# Fitting a nanobody to an acidic site on a DUF960 protein

A surface that mixes carboxylates with aromatic and aliphatic side chains makes two demands on a binder. Acidic groups that give up water need hydrogen-bond donors or positive charges in return, while the nonpolar patches beside them need partners of matching shape. The target here, a DUF960 family protein from Mammaliicoccus, presents such a surface, and the binder is a nanobody.

Target sequence: MDKYITRRVHNELPLNIQMTLWKMIEMRENDTDNKMPKDYFNIFNLDQKGYTLYVKHKQERPPYEKTWIIPNNISNIPSKVYVIREDDIDCFYFVMLLPNEY

Starting nanobody: ELQLVESGGGLVQAGGSLTVSCAASGFTFSVRSMGWSRQAPGKERELVAYISMTGNTRYEDTVKGRFTISRDNAKNTLYLQMNSLKPEDTAMYYCARGFRSPGSPPYWGQGTQVTVSG

All structures and binding effects described here are computed rather than measured, and they may be mistaken. Residues are numbered sequentially along each chain, without an antibody numbering scheme.

In the starting model, the binder's CDR1 loop meets target Glu86 through Arg32 and Ser33, while Tyr50, Ser52 and Asn56 of CDR2 hydrogen-bond to target Asp88. CDR3 rests against target Asp87 and Tyr40. Each design below adds one mutation to the parent, meaning the best design so far, and is compared with it.

## Ser104→Gly

With Ser104→Gly in CDR3, the design performs about as well as the parent in silico. The serine lies against target Tyr40, whereas glycine, lacking a side chain, only grazes it. That packing apparently contributes little, and the parent stays unchanged.

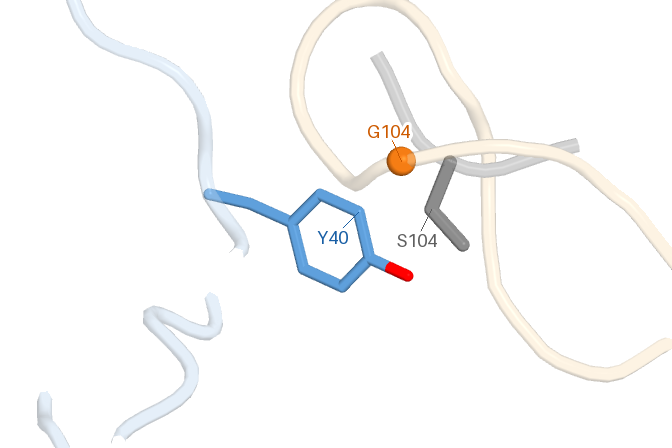
Ser104→Gly beside target Tyr40, with the old side chain in gray, the new one in orange and target residues in blue. In every panel, a dashed line is a polar contact in that particular model; only those that persist from model to model count as bonds in the text.

## Arg97→Gln

The CDR3 mutation Arg97→Gln underperforms in silico and is set aside. The arginine only brushes target Tyr102, yet with glutamine the nanobody has no reliably predicted placement. Lost charge or reach could matter, but so faint a contact does not explain the result.

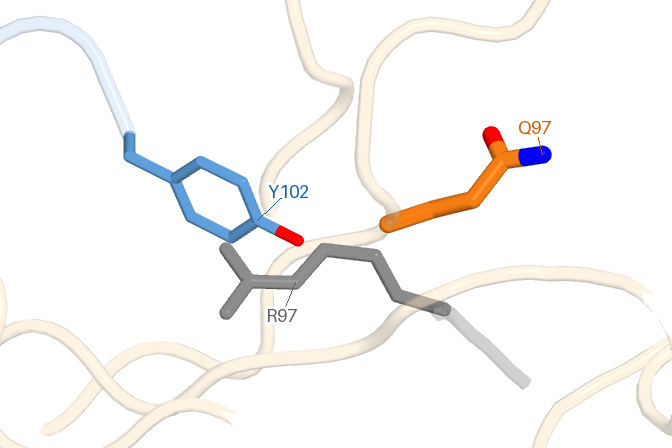
Arg97→Gln, shown with target Tyr102.

## Arg32→His

In CDR1, Arg32→His also underperforms the parent in silico. The arginine packs against target Ile84 and forms a salt bridge with Glu86, while the histidine variant cannot be positioned with confidence. Histidine is shorter and mostly neutral, so it probably cannot serve both the nonpolar and the acidic neighbor. Arg32 stays.

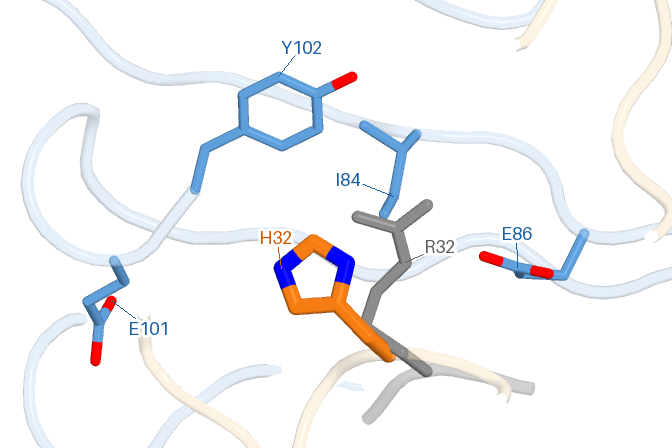
Arg32→His with target Ile84, Glu86, Glu101 and Tyr102.

## Phe27→Leu

The parent outperforms the CDR1 variant Phe27→Leu in silico and is retained. The phenylalanine makes only glancing contact with target Glu101 and Tyr102, but with leucine the modelled complex becomes uncertain. The contacts offer no clear cause, although the ring may help hold CDR1 in shape.

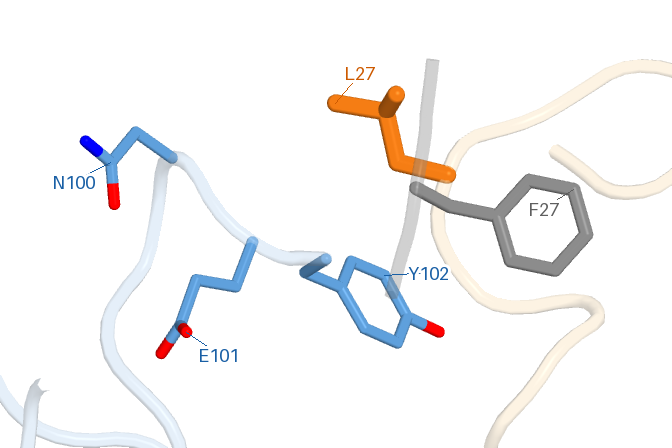
Phe27→Leu near target Asn100, Glu101 and Tyr102.

## Ser52→Glu

Introducing Ser52→Glu into CDR2 gives a design that underperforms in silico. The serine hydrogen-bonds to target Asp88, and no dependable binding arrangement emerges with glutamate. A likely reason is that a small donor has become a larger, negatively charged group facing another carboxylate. Serine is kept.

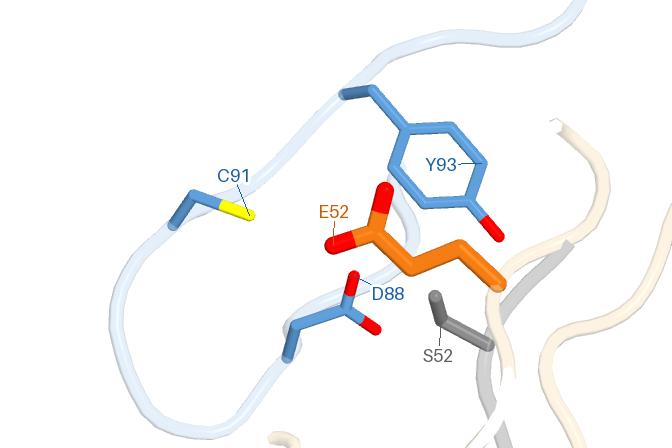
Ser52→Glu with target Asp88, Cys91 and Tyr93.

## Met53→Leu

Met53→Leu, in CDR2, outperforms the parent in silico and is carried forward. Both side chains pack against target Tyr4 and Tyr93, although methionine's backbone hydrogen bond to Tyr93 is not seen with leucine in this model. No added contact accounts for the gain. Leucine has fewer rotatable bonds and may fit against these rings at a smaller cost in flexibility.

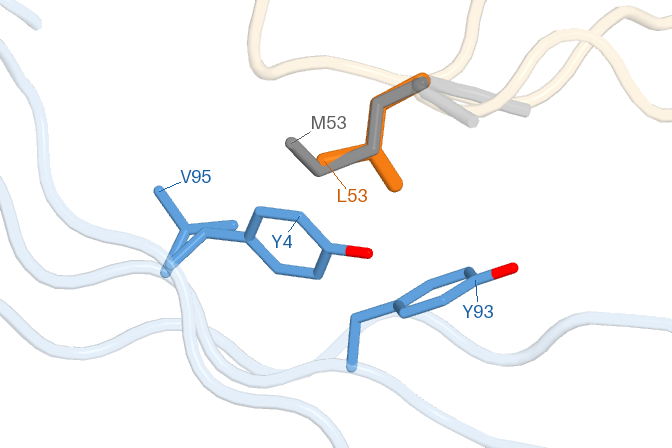
Met53→Leu with target Tyr4, Tyr93 and Val95.

## Pro102→Ser

On the new Leu53 parent, Pro102→Ser in CDR3 makes no appreciable difference in silico. Proline rests on target Asp87, and serine hydrogen-bonds to that residue instead. The bond may do little more than repay the water it displaces, and the mutation is not adopted.

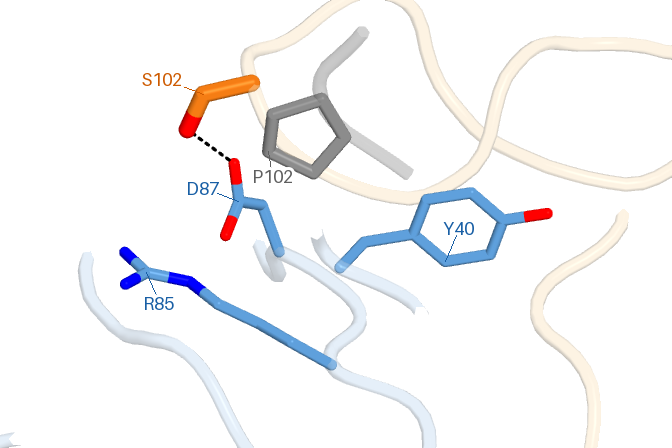
Binder Pro102→Ser with target Tyr40, Arg85 and Asp87.

## Ser33→His

The design carrying Ser33→His in CDR1 underperforms in silico, so serine remains. Its hydrogen bond to target Glu86 gives way to histidine packing on Glu86 and bonding to the backbone of target Asp87. The backbone of binder Gly103 also gains a hydrogen bond to target Arg61. These additions seem not to compensate for losing a well-placed donor to the carboxylate.

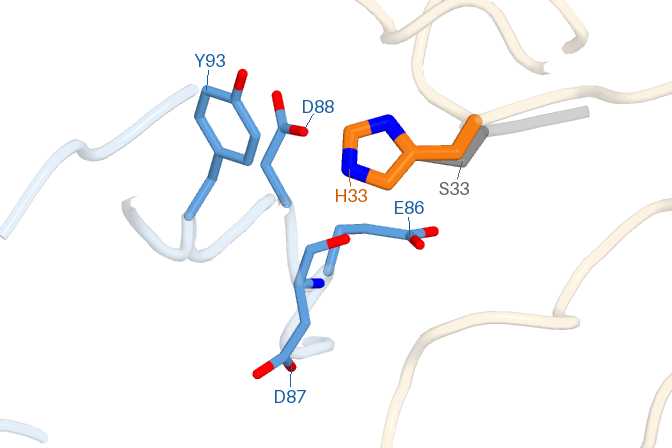
Ser33→His with target Glu86, Asp87, Asp88 and Tyr93.

## Leu53→Tyr

Back in CDR2, Leu53→Tyr underperforms in silico by a wide margin and is discarded. Leucine nestles against target Tyr4 and Tyr93, whereas the tyrosine variant finds no convincing placement. Aromatic neighbors do not guarantee stacking, and the rigid, hydroxyl-bearing ring may be too bulky here.

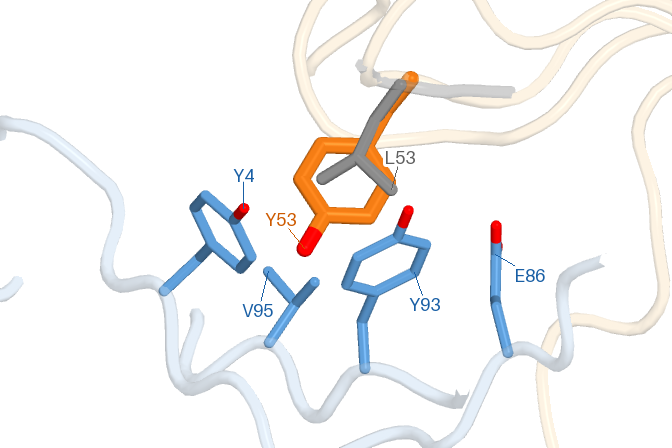
Leu53→Tyr laid onto the parent's pose, with target Tyr4, Glu86, Tyr93 and Val95.

## Leu53→Val

The parent also far outperforms Leu53→Val in silico. In place of leucine's packing on target Tyr4 and Tyr93, there is no trustworthy model of the complex. Valine is shorter and branches next to the backbone, so it may not reach the rings. Taken together, the variants suggest a need for a medium-length nonpolar side chain, which methionine meets and leucine meets better. Leu53 stays.

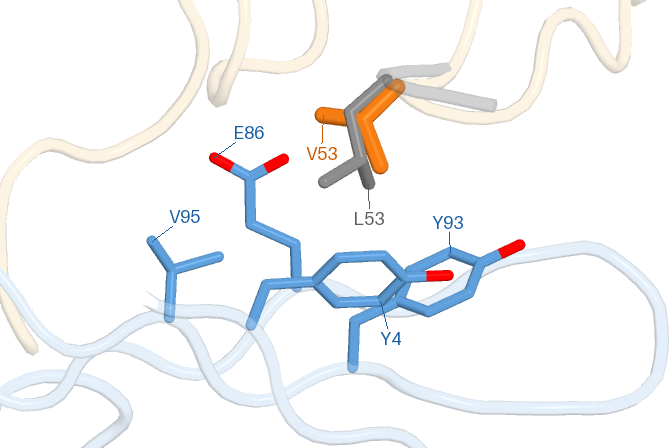
Leu53→Val laid onto the parent's pose, with target Tyr4, Glu86, Tyr93 and Val95.

## Ser104→Gly with Leu53

Repeated on the Leu53 parent, Ser104→Gly again comes out level in silico and is not kept. Packing on target Tyr40 once more fades to a light touch. Agreement across both backgrounds supports the view that this serine side chain is dispensable.

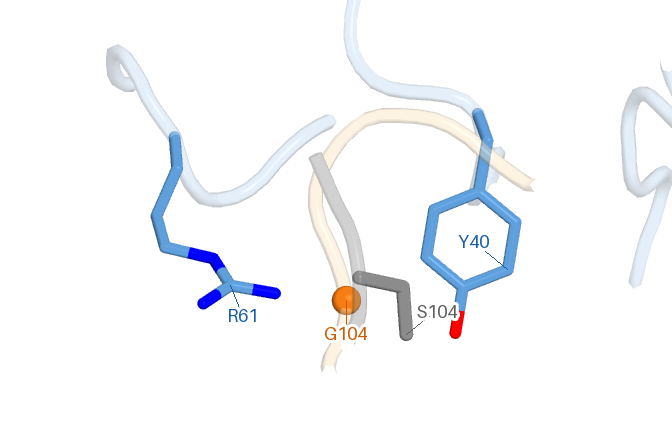
Ser104→Gly with target Tyr40 and Arg61.

## Gly26→Ala

Gly26→Ala in CDR1 roughly matches the parent in silico. Glycine skims target Asn100, and alanine skims both Asn100 and Tyr102. The added methyl group seems too peripheral to bury useful surface, and glycine is retained.

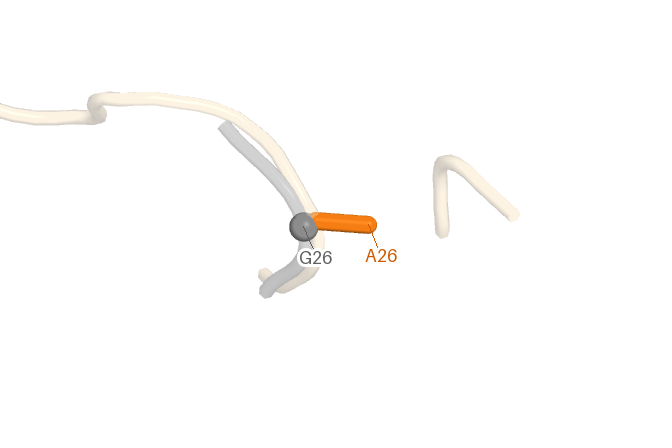
Gly26→Ala, with no target residue close enough to be drawn.

## Arg97→Asn

With Arg97→Asn in CDR3, the design heavily underperforms in silico. In the current parent, the arginine hydrogen-bonds to the backbone of target Tyr102, while the asparagine variant's position is unresolved. Both asparagine and glutamine are shorter and neutral, which suggests that reach, positive charge or both matter near the target's C-terminus. Arg97 remains.

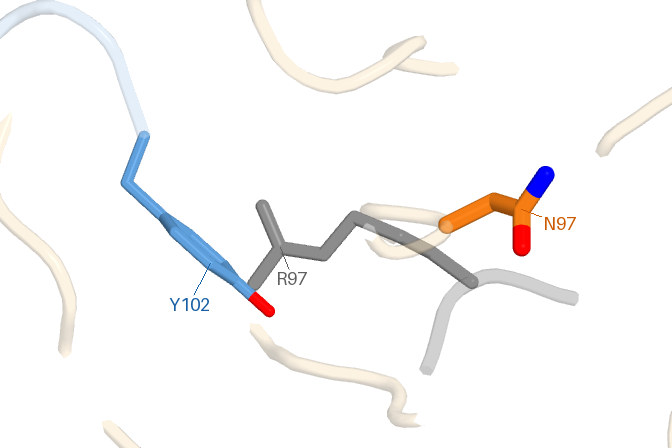
Arg97→Asn, shown with target Tyr102.

## Pro102→Phe

In silico, the CDR3 mutation Pro102→Phe is on a par with the parent. Packing shifts from target Asp87 with proline to target Arg85 with phenylalanine. As with serine, one contact appears to be traded for another of similar worth, and proline stays.

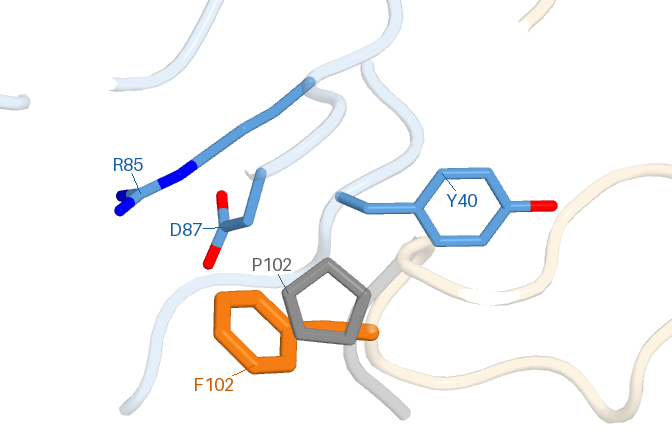
Binder Pro102→Phe with target Tyr40, Arg85 and Asp87.

## Asn56→Lys

Asn56→Lys in CDR2 neither outperforms nor underperforms the parent in silico, and is not carried forward. In this parent the asparagine only grazes target Asp88, and lysine makes similarly marginal contact with target Asp88, Asp90 and Cys91. No salt bridge forms, so merely placing a positive charge near acids seems insufficient.

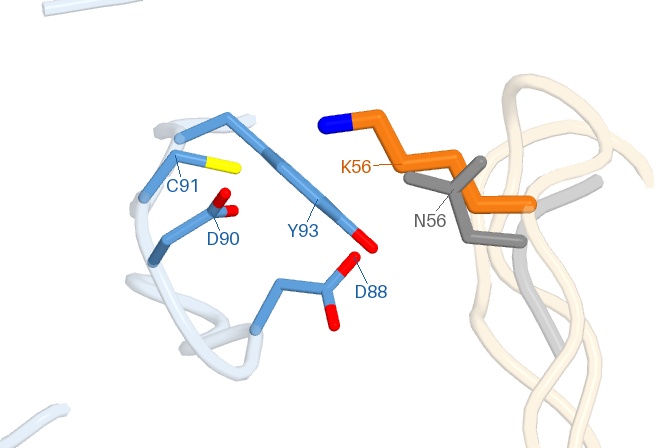
Asn56→Lys with target Asp88, Asp90, Cys91 and Tyr93.

## Thr54→Lys

Thr54→Lys in CDR2 outperforms the parent in silico by a wide margin and becomes the new parent. Threonine packs on target Tyr4, whereas lysine forms a salt bridge with target Asp2 and lies against Tyr93. Binder Asn56 also picks up packing on target Ile89. Lysine plausibly suits both aspects of this surface, with its hydrocarbon stem along an aromatic ring and its charged tip reaching a carboxylate.

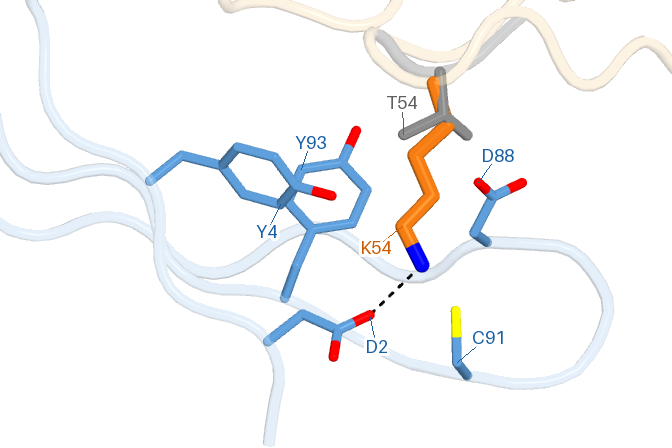
Thr54→Lys with target Asp2, Tyr4, Asp88, Cys91 and Tyr93.

## Phe99→Val

Added to the parent carrying Leu53 and Lys54, Phe99→Val in CDR3 outperforms it in silico and is kept. Neither side chain makes a persistent contact with the target. Elsewhere, binder Lys54 gains packing on target Asp2, and binder Asn56 loses its packing on target Ile89. The smaller residue may let CDR3 settle differently, but the contacts do not establish a cause.

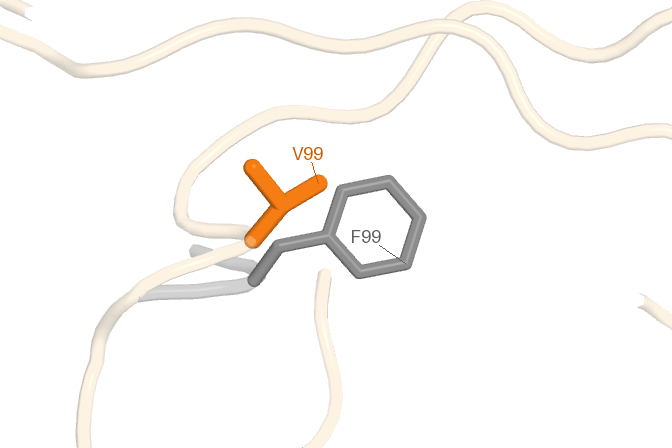
Phe99→Val, with no target residue close enough to be drawn.

## Met53→Leu, Thr54→Lys and Phe99→Val together

The best design overall combines these three mutations. It far outperforms the starting nanobody in silico, and its interface is predicted with confidence.

Final nanobody: ELQLVESGGGLVQAGGSLTVSCAASGFTFSVRSMGWSRQAPGKERELVAYISLKGNTRYEDTVKGRFTISRDNAKNTLYLQMNSLKPEDTAMYYCARGVRSPGSPPYWGQGTQVTVSG

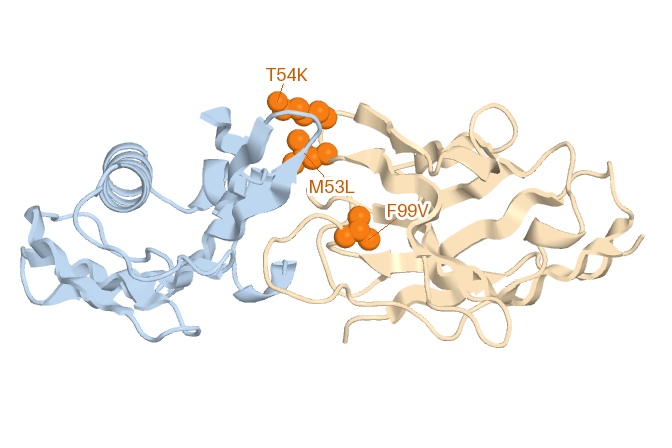
The whole final complex, with the target in pale blue, the binder in pale orange and the side chains that differ from the start as orange spheres.

## What this target wants from a binder

In CDR2, the predictions favor a medium-sized aliphatic residue at position 53, with leucine the best of those tried against target Tyr4 and Tyr93. Beside it, they favor a lysine at 54 that reaches target Asp2. Position 52 appears to need a small donor such as serine for target Asp88, which binder Asn56 also hydrogen-bonds to in the final model.

In CDR1, they favor keeping Arg32 and Ser33 as the charged and hydroxyl partners of target Glu86, along with phenylalanine at 27. Binder Thr28 hydrogen-bonds to target Glu101, and binder Val31 packs on target Thr6 and Val95, although neither position is tested by mutation.

In CDR3, the predictions favor the long, positive Arg97 near target Tyr102, and valine over phenylalanine at 99. Binder Arg100, also untested, bonds to the backbone of target Asp87. Binder positions 102 and 104, like 26 and 56 in the other loops, tolerate the substitutions tried without benefiting from them.

The predictions argue against an acid facing target Asp88, histidine in place of either partner of target Glu86, tyrosine or valine at binder position 53, and shorter neutral residues at 97. On this acidic surface, added positive charge is expected to help binding where it can reach a specific carboxylate.